Client: The target is a response regulatory domain-containing protein: MNLYILEDSVLIQNRLIRLVEEVPGMHVLGVASDMGSAYQALLGNDADALILDIQLADGNGLQLLKNIKQSKPGIKVVVLTNHVTEDNRLHAMRAGADGFLDKSTDFSLLQDYLLRWQQPDSNHQIN

The starting binder is a nanobody: EVQLVESGGGVVQPGGSLRLSCVASRISVSTRSMAWYRQTPGNQRDWLATIGKRGIISYADSVKGRFTVSRDNAKNTVYLQMNSLRPEDTALYYCRDLKDSYWGQGTLVTVSS

In silico complex, binder last:
Amino acid sequence: MNLYILEDSVLIQNRLIRLVEEVPGMHVLGVASDMGSAYQALLGNDADALILDIQLADGNGLQLLKNIKQSKPGIKVVVLTNHVTEDNRLHAMRAGADGFLDKSTDFSLLQDYLLRWQQPDSNHQIN
Amino acid sequence: EVQLVESGGGVVQPGGSLRLSCVASRISVSTRSMAWYRQTPGNQRDWLATIGKRGIISYADSVKGRFTVSRDNAKNTVYLQMNSLRPEDTALYYCRDLKDSYWGQGTLVTVSS
């Protein structure tokens, strides 16, 4: 799976790149520090997954999340943010996020999401 | 069978430049997102840069401003221009097709005084 990263901190970008590349079958497609660049890159590339910070210098990433899910409904999205509120969680999940994680505590949980996304979805095919 | 062949590696002094080439066969670089990686012994491959199938380019922070990726569709080739080389850029450099995950064999770059 090819993954895109939207994060405006270079330190966090580098940490995320290393973490993603440690997961078998996951590869970083690219990174962006702002919503405009990310939207254009995601429309123009073979992205299967996105790590999204909703607190960005150029605005709130929830609108970007909605737009991306409309354009690429099959894309897997995990929100990774320092602004962990129940309101942000509800808005992200309603916009189609597949996970909502705290940047300060939940980096290890991110790898669990990435591994799970590579498994076939058999829950809707239960028989 | 798909092949990606990297070339242009060699020995350079710090501050020097090299241009790497990745020639593809049996796929078209014009319809693929292509990427450059590097690897030191005992470590995983590190992503450096991607050129998307629509020409959108992204760089890792460690190489931004020093490395430039480009594509020549007529030669079915992707390039990595490396400037201001540092000893920590010493590695085996790979190109990769991101759609089907084909890898080249790598080309060795050594930066030493």

Consultant: The structures and outcomes we discuss are all computed predictions about the interface, not measurements.

Client: Numbering each chain sequentially, what happens with isoleucine in place of Ser58, in the binder's CDR2 loop?

Consultant: Ser58 has no assignable contacts, because the starting binder has no reliable placement on the target. The variant comes out behind in the prediction. Its placement is uncertain too, so contacts cannot explain the difference. The starting design remains our template.

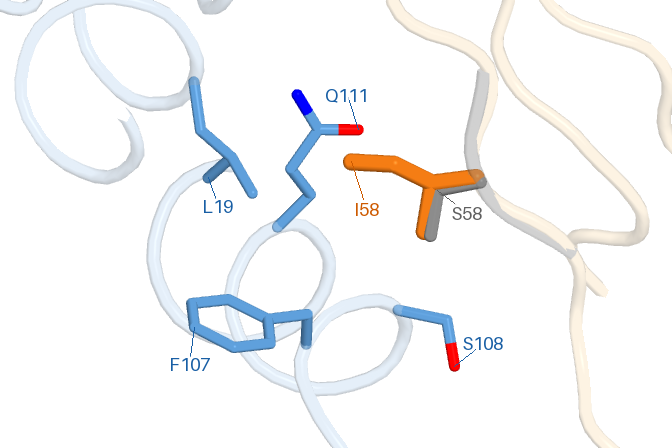
Isoleucine (orange) in place of Ser58 (gray), with the old binder laid onto the new pose and target Leu19, Phe107, Ser108 and Gln111 in blue. Dashes in these pictures mark polar contacts in a single prediction; a bond that most other predictions lack is treated as absent in the text.

Client: What about asparagine in place of Ser33 in CDR1, with serine in place of Lys53 and glycine in place of Arg54 in CDR2?

Consultant: None of the old residues has a dependable partner. The modelled interaction gets much stronger, and this becomes the template. Asn33 rests against target Leu29 and hydrogen-bonds to the backbone of target Asn45. Gly54 bonds through its backbone to target Gly44 and Asn45, which Ser53 brushes. Shedding two long, positive side chains may let the loop approach, but the three mutations share the credit.

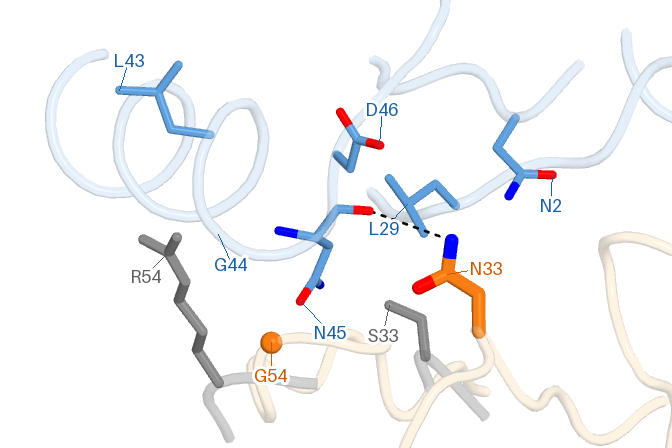
Asparagine in place of Ser33 and glycine in place of Arg54, with target Leu29, Gly44 and Asn45.

Client: And aspartate in place of Ser53, with methionine in place of Gly54?

Consultant: Both old residues face target Gly44 and Asn45, with Gly54 supplying the hydrogen bonds. This variant falls far behind in the prediction, with no reliable docking. Methionine may crowd the loop, or aspartate may repel nearby target Asp46.

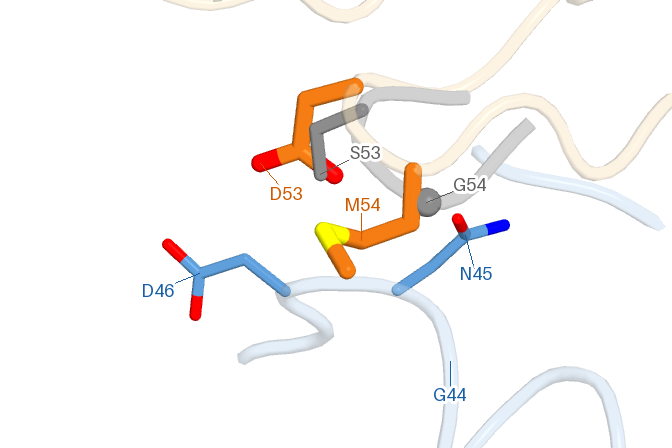
Aspartate in place of Ser53 and methionine in place of Gly54, with target Gly44, Asn45 and Asp46.

Client: What does asparagine in place of Ser58 do?

Consultant: In the template, Ser58 lies against target Gly30 and bonds to the backbone of target Val31. The modelled interaction gets weaker. Asparagine keeps both contacts and adds packing and a hydrogen bond with target Tyr4, so the contacts alone don't explain the loss.

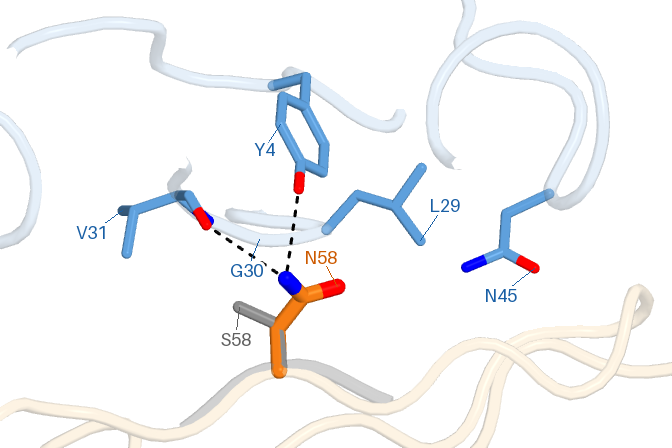
Asparagine in place of Ser58, with target Tyr4, Gly30 and Val31.

Client: How about arginine in place of Ser53, plus proline in place of Leu98 and alanine in place of Ser101 in CDR3?

Consultant: Ser53 brushes target Gly44 and Asn45, Leu98 leans on target His27 and Leu29, and Ser101 grazes that histidine. The prediction puts this variant far behind, without a trustworthy pose. Proline could distort CDR3 and arginine could crowd CDR2, though their effects can't be separated.

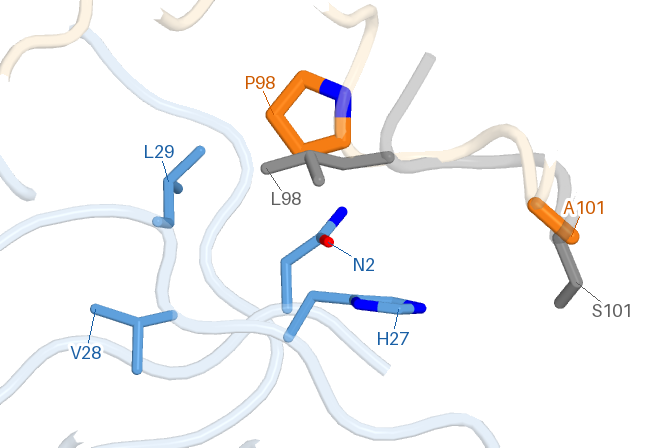
Proline in place of Leu98 and alanine in place of Ser101, with target His27 and Leu29.

Client: And valine in place of Leu98, with glutamate in place of Asp100?

Consultant: Leu98 covers target His27 and Leu29, while Asp100 only skims the histidine. The modelled interaction gets much weaker, and the binder's position becomes uncertain. Valine may be too short to pack as leucine does, but glutamate could also contribute.

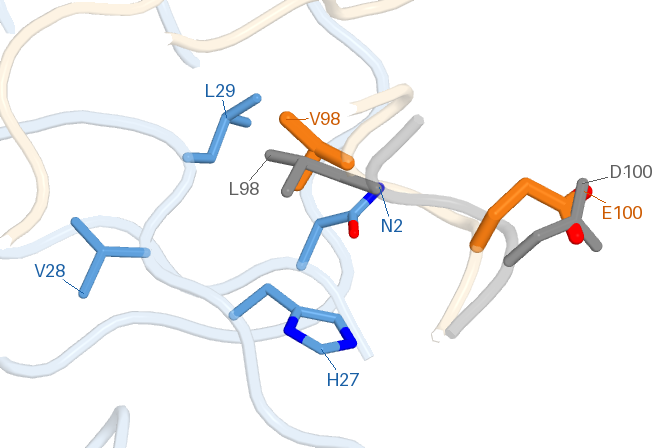
Valine in place of Leu98 and glutamate in place of Asp100, with target His27 and Leu29.

Client: What about arginine in place of Gly54 and isoleucine in place of Leu98?

Consultant: Gly54 bonds to target Gly44 and Asn45, and Leu98 meets target His27 and Leu29. The pair comes out far behind in the prediction, with no dependable interface. Arginine returns bulk to a close backbone contact, and isoleucine branches nearer the backbone than leucine; either might spoil the fit.

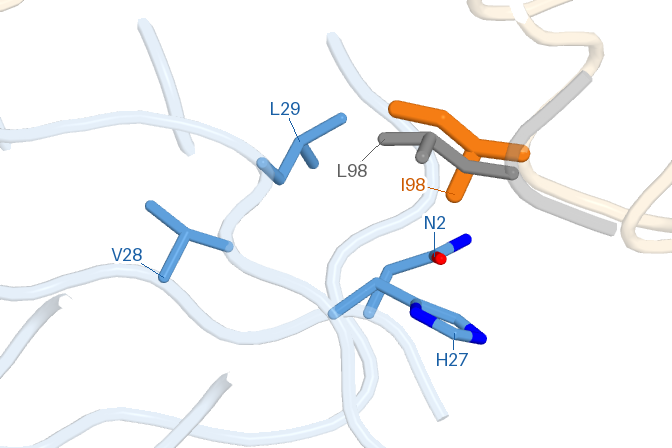
Isoleucine in place of Leu98, with target His27 and Leu29.

Client: What happens with arginine in place of Lys99 and glycine in place of Asp100?

Consultant: Lys99 has no consistent partner, and Asp100 just grazes target His27. The modelled interaction gets stronger, so both mutations enter the template. Arg99 forms salt bridges with target Asp46 and Asp48, while Gly100 makes no lasting contact. Binder Asn33 trades its bond to target Asn45 for bonds to target Asn2 and the Asp46 backbone. Binder Ser53 also bonds to that backbone, and binder Arg96 loses its bond to target His27. Arginine's broad charged group plausibly suits the paired aspartates, and removing a negative neighbour may help.

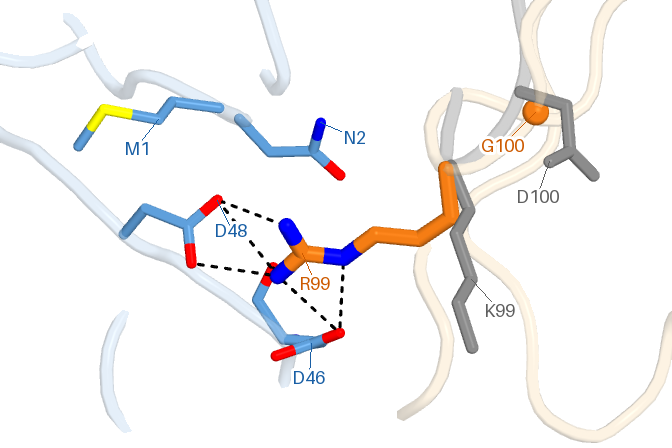
Arginine in place of Lys99 and glycine in place of Asp100, with target Asn2, Asp46 and Asp48.

Client: And serine in place of Gly54, alone?

Consultant: Gly54 bonds to the backbone of target Gly44 and to target Asn45. The modelled interaction gets much weaker. Serine touches Gly44 and adds a bond to Asn45, but the backbone bond to Gly44 disappears. Binder Asn33 and Ser53 lose their hydrogen bonds to the target, although binder Arg96 regains its bond to target His27. Even a small side chain here seems to displace the surrounding network.

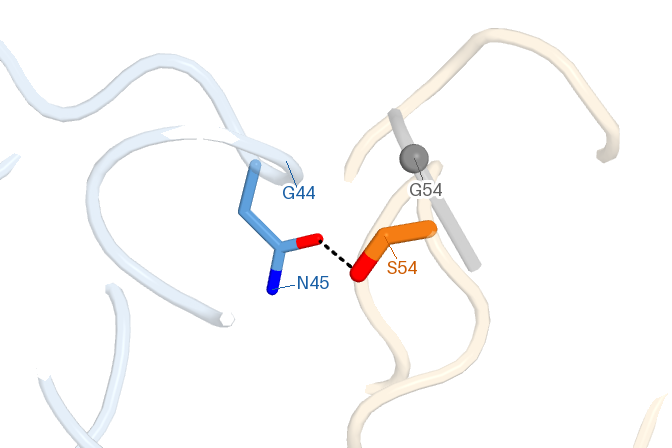
Serine in place of Gly54, with target Gly44 and Asn45.

Client: How about leucine in place of Asn33, proline in place of Gly54 and threonine in place of Ile56?

Consultant: Asn33 bonds to target Asn2 and Asp46, and Gly54 to target Gly44 and Asn45. Ile56 rests on target Gln40 and Ala41, its backbone also bonding to Asn45. This combination lands far behind in the prediction and cannot be placed reliably. Leucine lacks asparagine's amide and proline lacks a backbone NH, so lost hydrogen bonding is a likely cause.

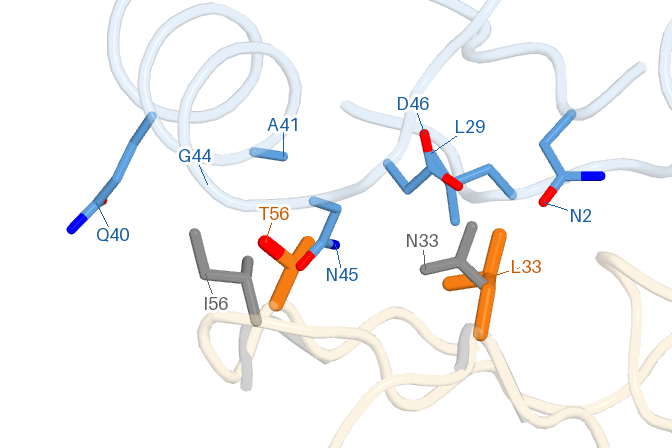
Leucine in place of Asn33 and threonine in place of Ile56, laid onto the template's pose, with target Asn2, Gln40, Ala41 and Asp46.

Client: What of histidine in place of Gly54, serine in place of Gly55 and threonine in place of Arg96?

Consultant: Gly54 bonds to target Gly44 and Asn45, whereas Gly55 only brushes target Asn45, and Arg96 target His27. The modelled interaction becomes much weaker, leaving no credible pose. Replacing both glycines may prevent the turn CDR2 needs, though no mutation is isolated here.

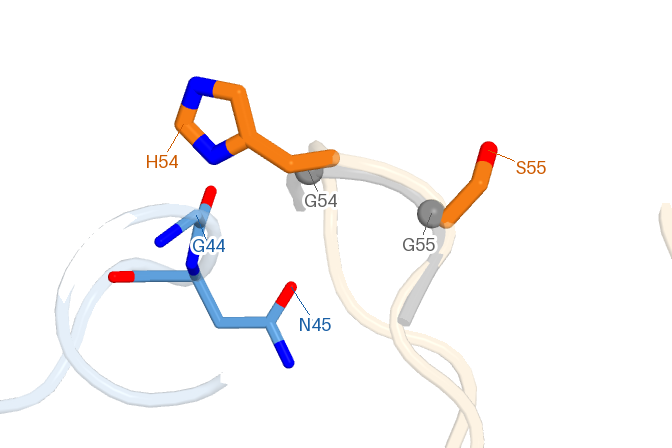
Histidine in place of Gly54 and serine in place of Gly55, laid onto the template's pose, with target Gly44 and Asn45.

Client: And valine in place of Ile56, arginine in place of Ser58 and tyrosine in place of Leu98?

Consultant: Ile56 contacts target Gln40, Ala41 and Asn45, and Ser58 target Gly30 and Val31. Leu98 lies against target His27, with a backbone bond to target Asn2. In the prediction this comes out far behind, its docking unresolved. Arginine and tyrosine may be too large for these sites, while valine offers less packing surface.

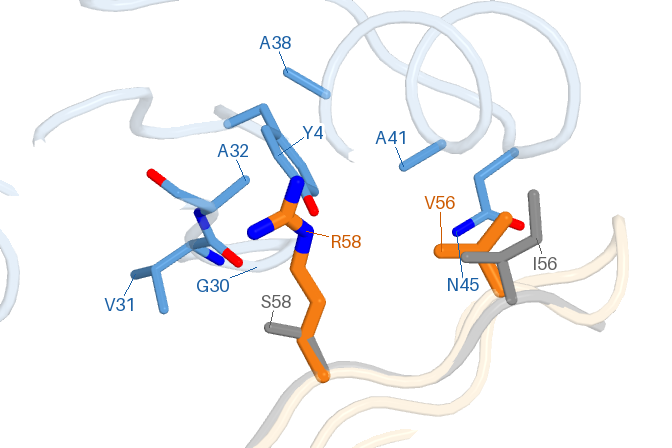
Valine in place of Ile56 and arginine in place of Ser58, laid onto the template's pose, with target Gly30, Val31, Ala41 and Asn45.

Client: What about asparagine in place of Thr50 and tryptophan in place of Gly55?

Consultant: Thr50 sits against target Leu29 and bonds to its backbone; Gly55 skims target Asn45. The modelled interaction gets much weaker, and no contacts can be trusted. Asparagine may miss threonine's bonding geometry, or tryptophan may disrupt the turn.

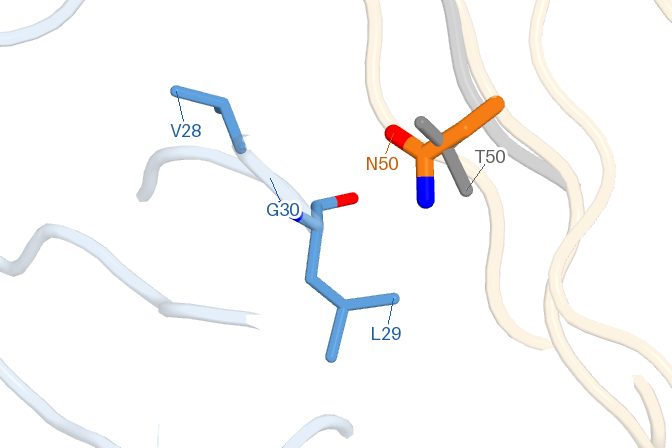
Asparagine in place of Thr50, laid onto the template's pose, with target Val28, Leu29 and Gly30.

Client: How do serine in place of Asn33, asparagine in place of Ser53 and alanine in place of Gly54 fare?

Consultant: Together, the old residues bond to target Asn2, Gly44, Asn45 and Asp46. The variant comes out far behind in the prediction. Ser33 hardly reaches target Asn2 and Leu29. Asn53 keeps the bond to target Asp46 and adds one to Asn45, but Ala54 loses the bond to target Gly44. Binder Thr50, Ile56 and Leu98 also lose hydrogen bonds. Gains between binder Trp47 and target Glu21, and binder Arg96 and target His27, apparently cannot offset the disturbed network.

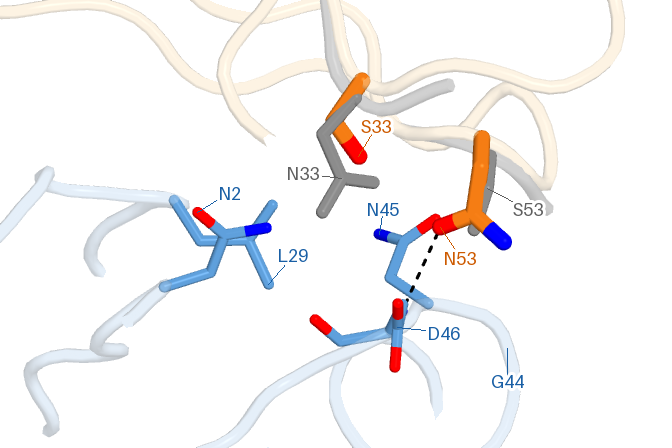
Serine in place of Asn33 and asparagine in place of Ser53, with target Asn2, Leu29, Asn45 and Asp46.

Client: And isoleucine in place of Thr50, lysine in place of Gly54 and glycine in place of Arg99?

Consultant: Thr50 bonds to target Leu29, Gly54 to target Gly44 and Asn45, and Arg99 pairs with target Asp46 and Asp48. The modelled interaction is much weaker, with no convincing placement. Losing a hydroxyl, a glycine and the salt-bridging side chain probably disturbs several anchors at once.

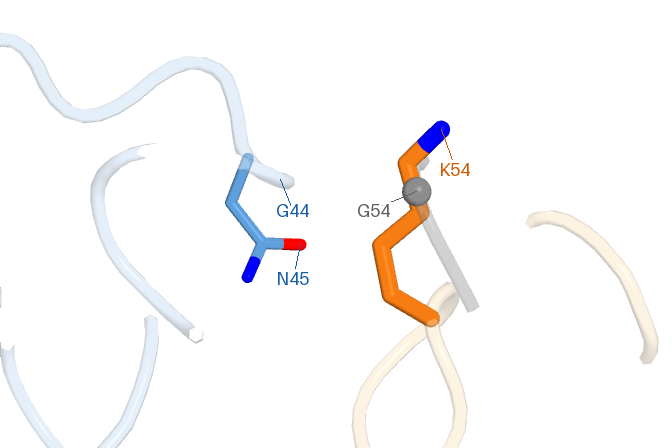
Lysine in place of Gly54, with target Gly44 and Asn45.

Client: What does proline in place of Ile57 do?

Consultant: Ile57 sits in CDR2 without a persistent target contact. The variant comes out ahead in the prediction and becomes the template. Proline has no regular partner either, and binder Ile56 loses its packing against target Gln40, so contacts don't explain the gain. Proline might stiffen the backbone between binder Ile56 and Ser58, which both touch the target.

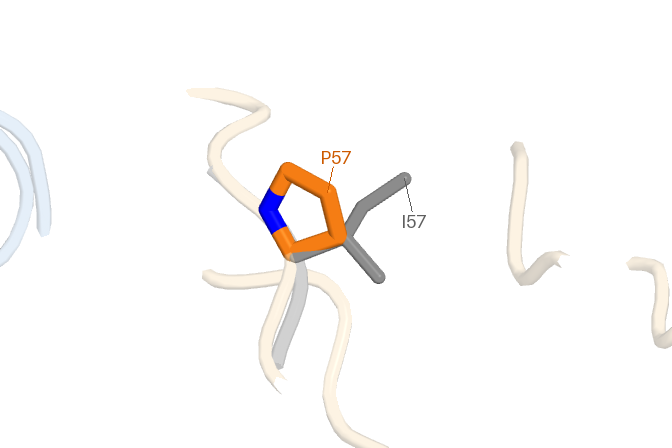
Proline in place of Ile57, with no target residue near enough to draw.

Client: How about leucine in place of Gly52, histidine in place of Gly54 and glycine in place of Ser58?

Consultant: Gly52 grazes target Leu29 and Asn45, Gly54 bonds to target Gly44 and Asn45, and Ser58 meets target Gly30 and Val31. The prediction leaves this variant far behind, with its pose in doubt. Added bulk may push CDR2 away, while position 58 loses its hydroxyl.

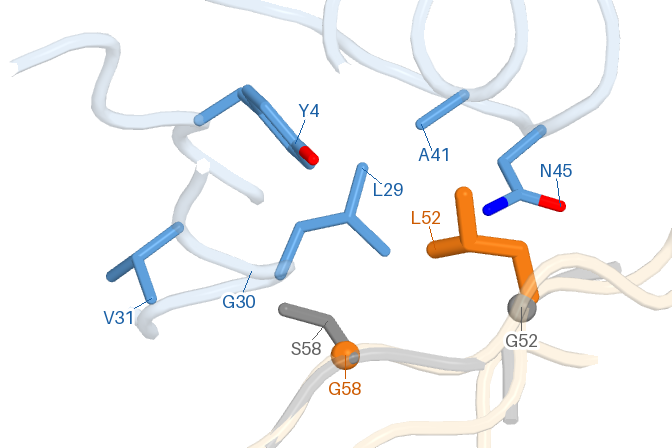
Leucine in place of Gly52 and glycine in place of Ser58, laid onto the template's pose, with target Leu29, Gly30, Val31 and Asn45.

Client: And lysine in place of Asn33?

Consultant: Asn33 rests on target Leu29 and bonds to target Asn2 and the Asp46 backbone. The modelled interaction gets much weaker, and the binder no longer docks reliably. Asparagine's compact amide both donates and accepts hydrogen bonds; lysine's longer side chain only donates, which probably suits this site poorly.

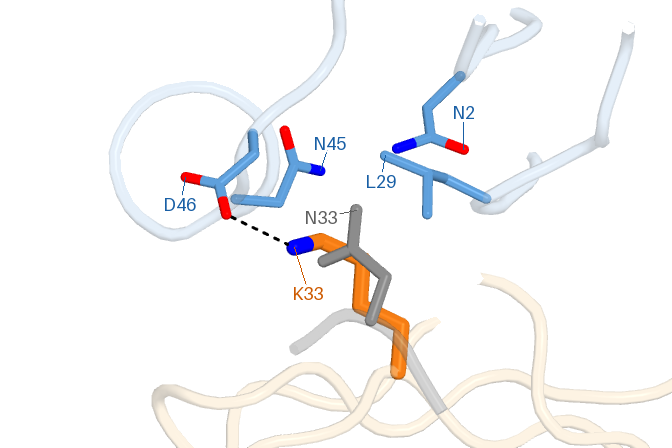
Lysine in place of Asn33, with target Asn2, Leu29, Asn45 and Asp46.

Client: Which design is best overall?

Consultant: The template carrying Asn33, Ser53, Gly54, Pro57, Arg99 and Gly100. It comes out far ahead of the start in the prediction, with a confidently modelled interface: EVQLVESGGGVVQPGGSLRLSCVASRISVSTRNMAWYRQTPGNQRDWLATIGSGGIPSYADSVKGRFTVSRDNAKNTVYLQMNSLRPEDTALYYCRDLRGSYWGQGTLVTVSS

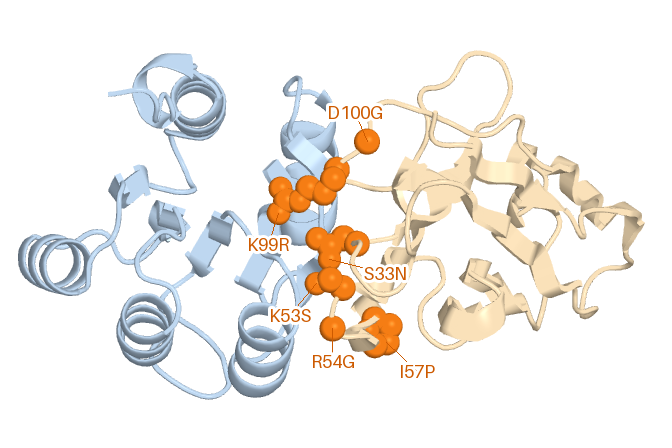
The whole final complex, with the target pale blue, the binder pale orange and side chains that differ from the start as orange spheres.

Client: What does this target want from a binder?

Consultant: The predictions favor a compact CDR2 that hydrogen-bonds along target Gly44, Asn45 and Asp46. Single mutations support glycine at binder position 54, asparagine at 33, serine at 58 and proline at 57, the proline perhaps for shape. Combined mutations suggest a small polar Ser53, and Arg99 facing target Asp46 and Asp48, with binder Gly100 beside it.

The favored interface also sets Thr50's hydroxyl by target Leu29, hydrophobic Ile56 against target Ala41 and Gly44, and Leu98 against target His27, though none is varied alone. In the unchanged binder framework, Tyr37 bonds to target Glu21, Trp47 covers target Ile17, Val28 and Gly30, and Asp61 touches target Val10.

The predictions argue against a side chain at binder position 54, even one as small as serine's, against lysine at 33, and probably against extra bulk in CDR2. They favor preserving the hydrogen bonds to the target's backbone over simply adding contacts.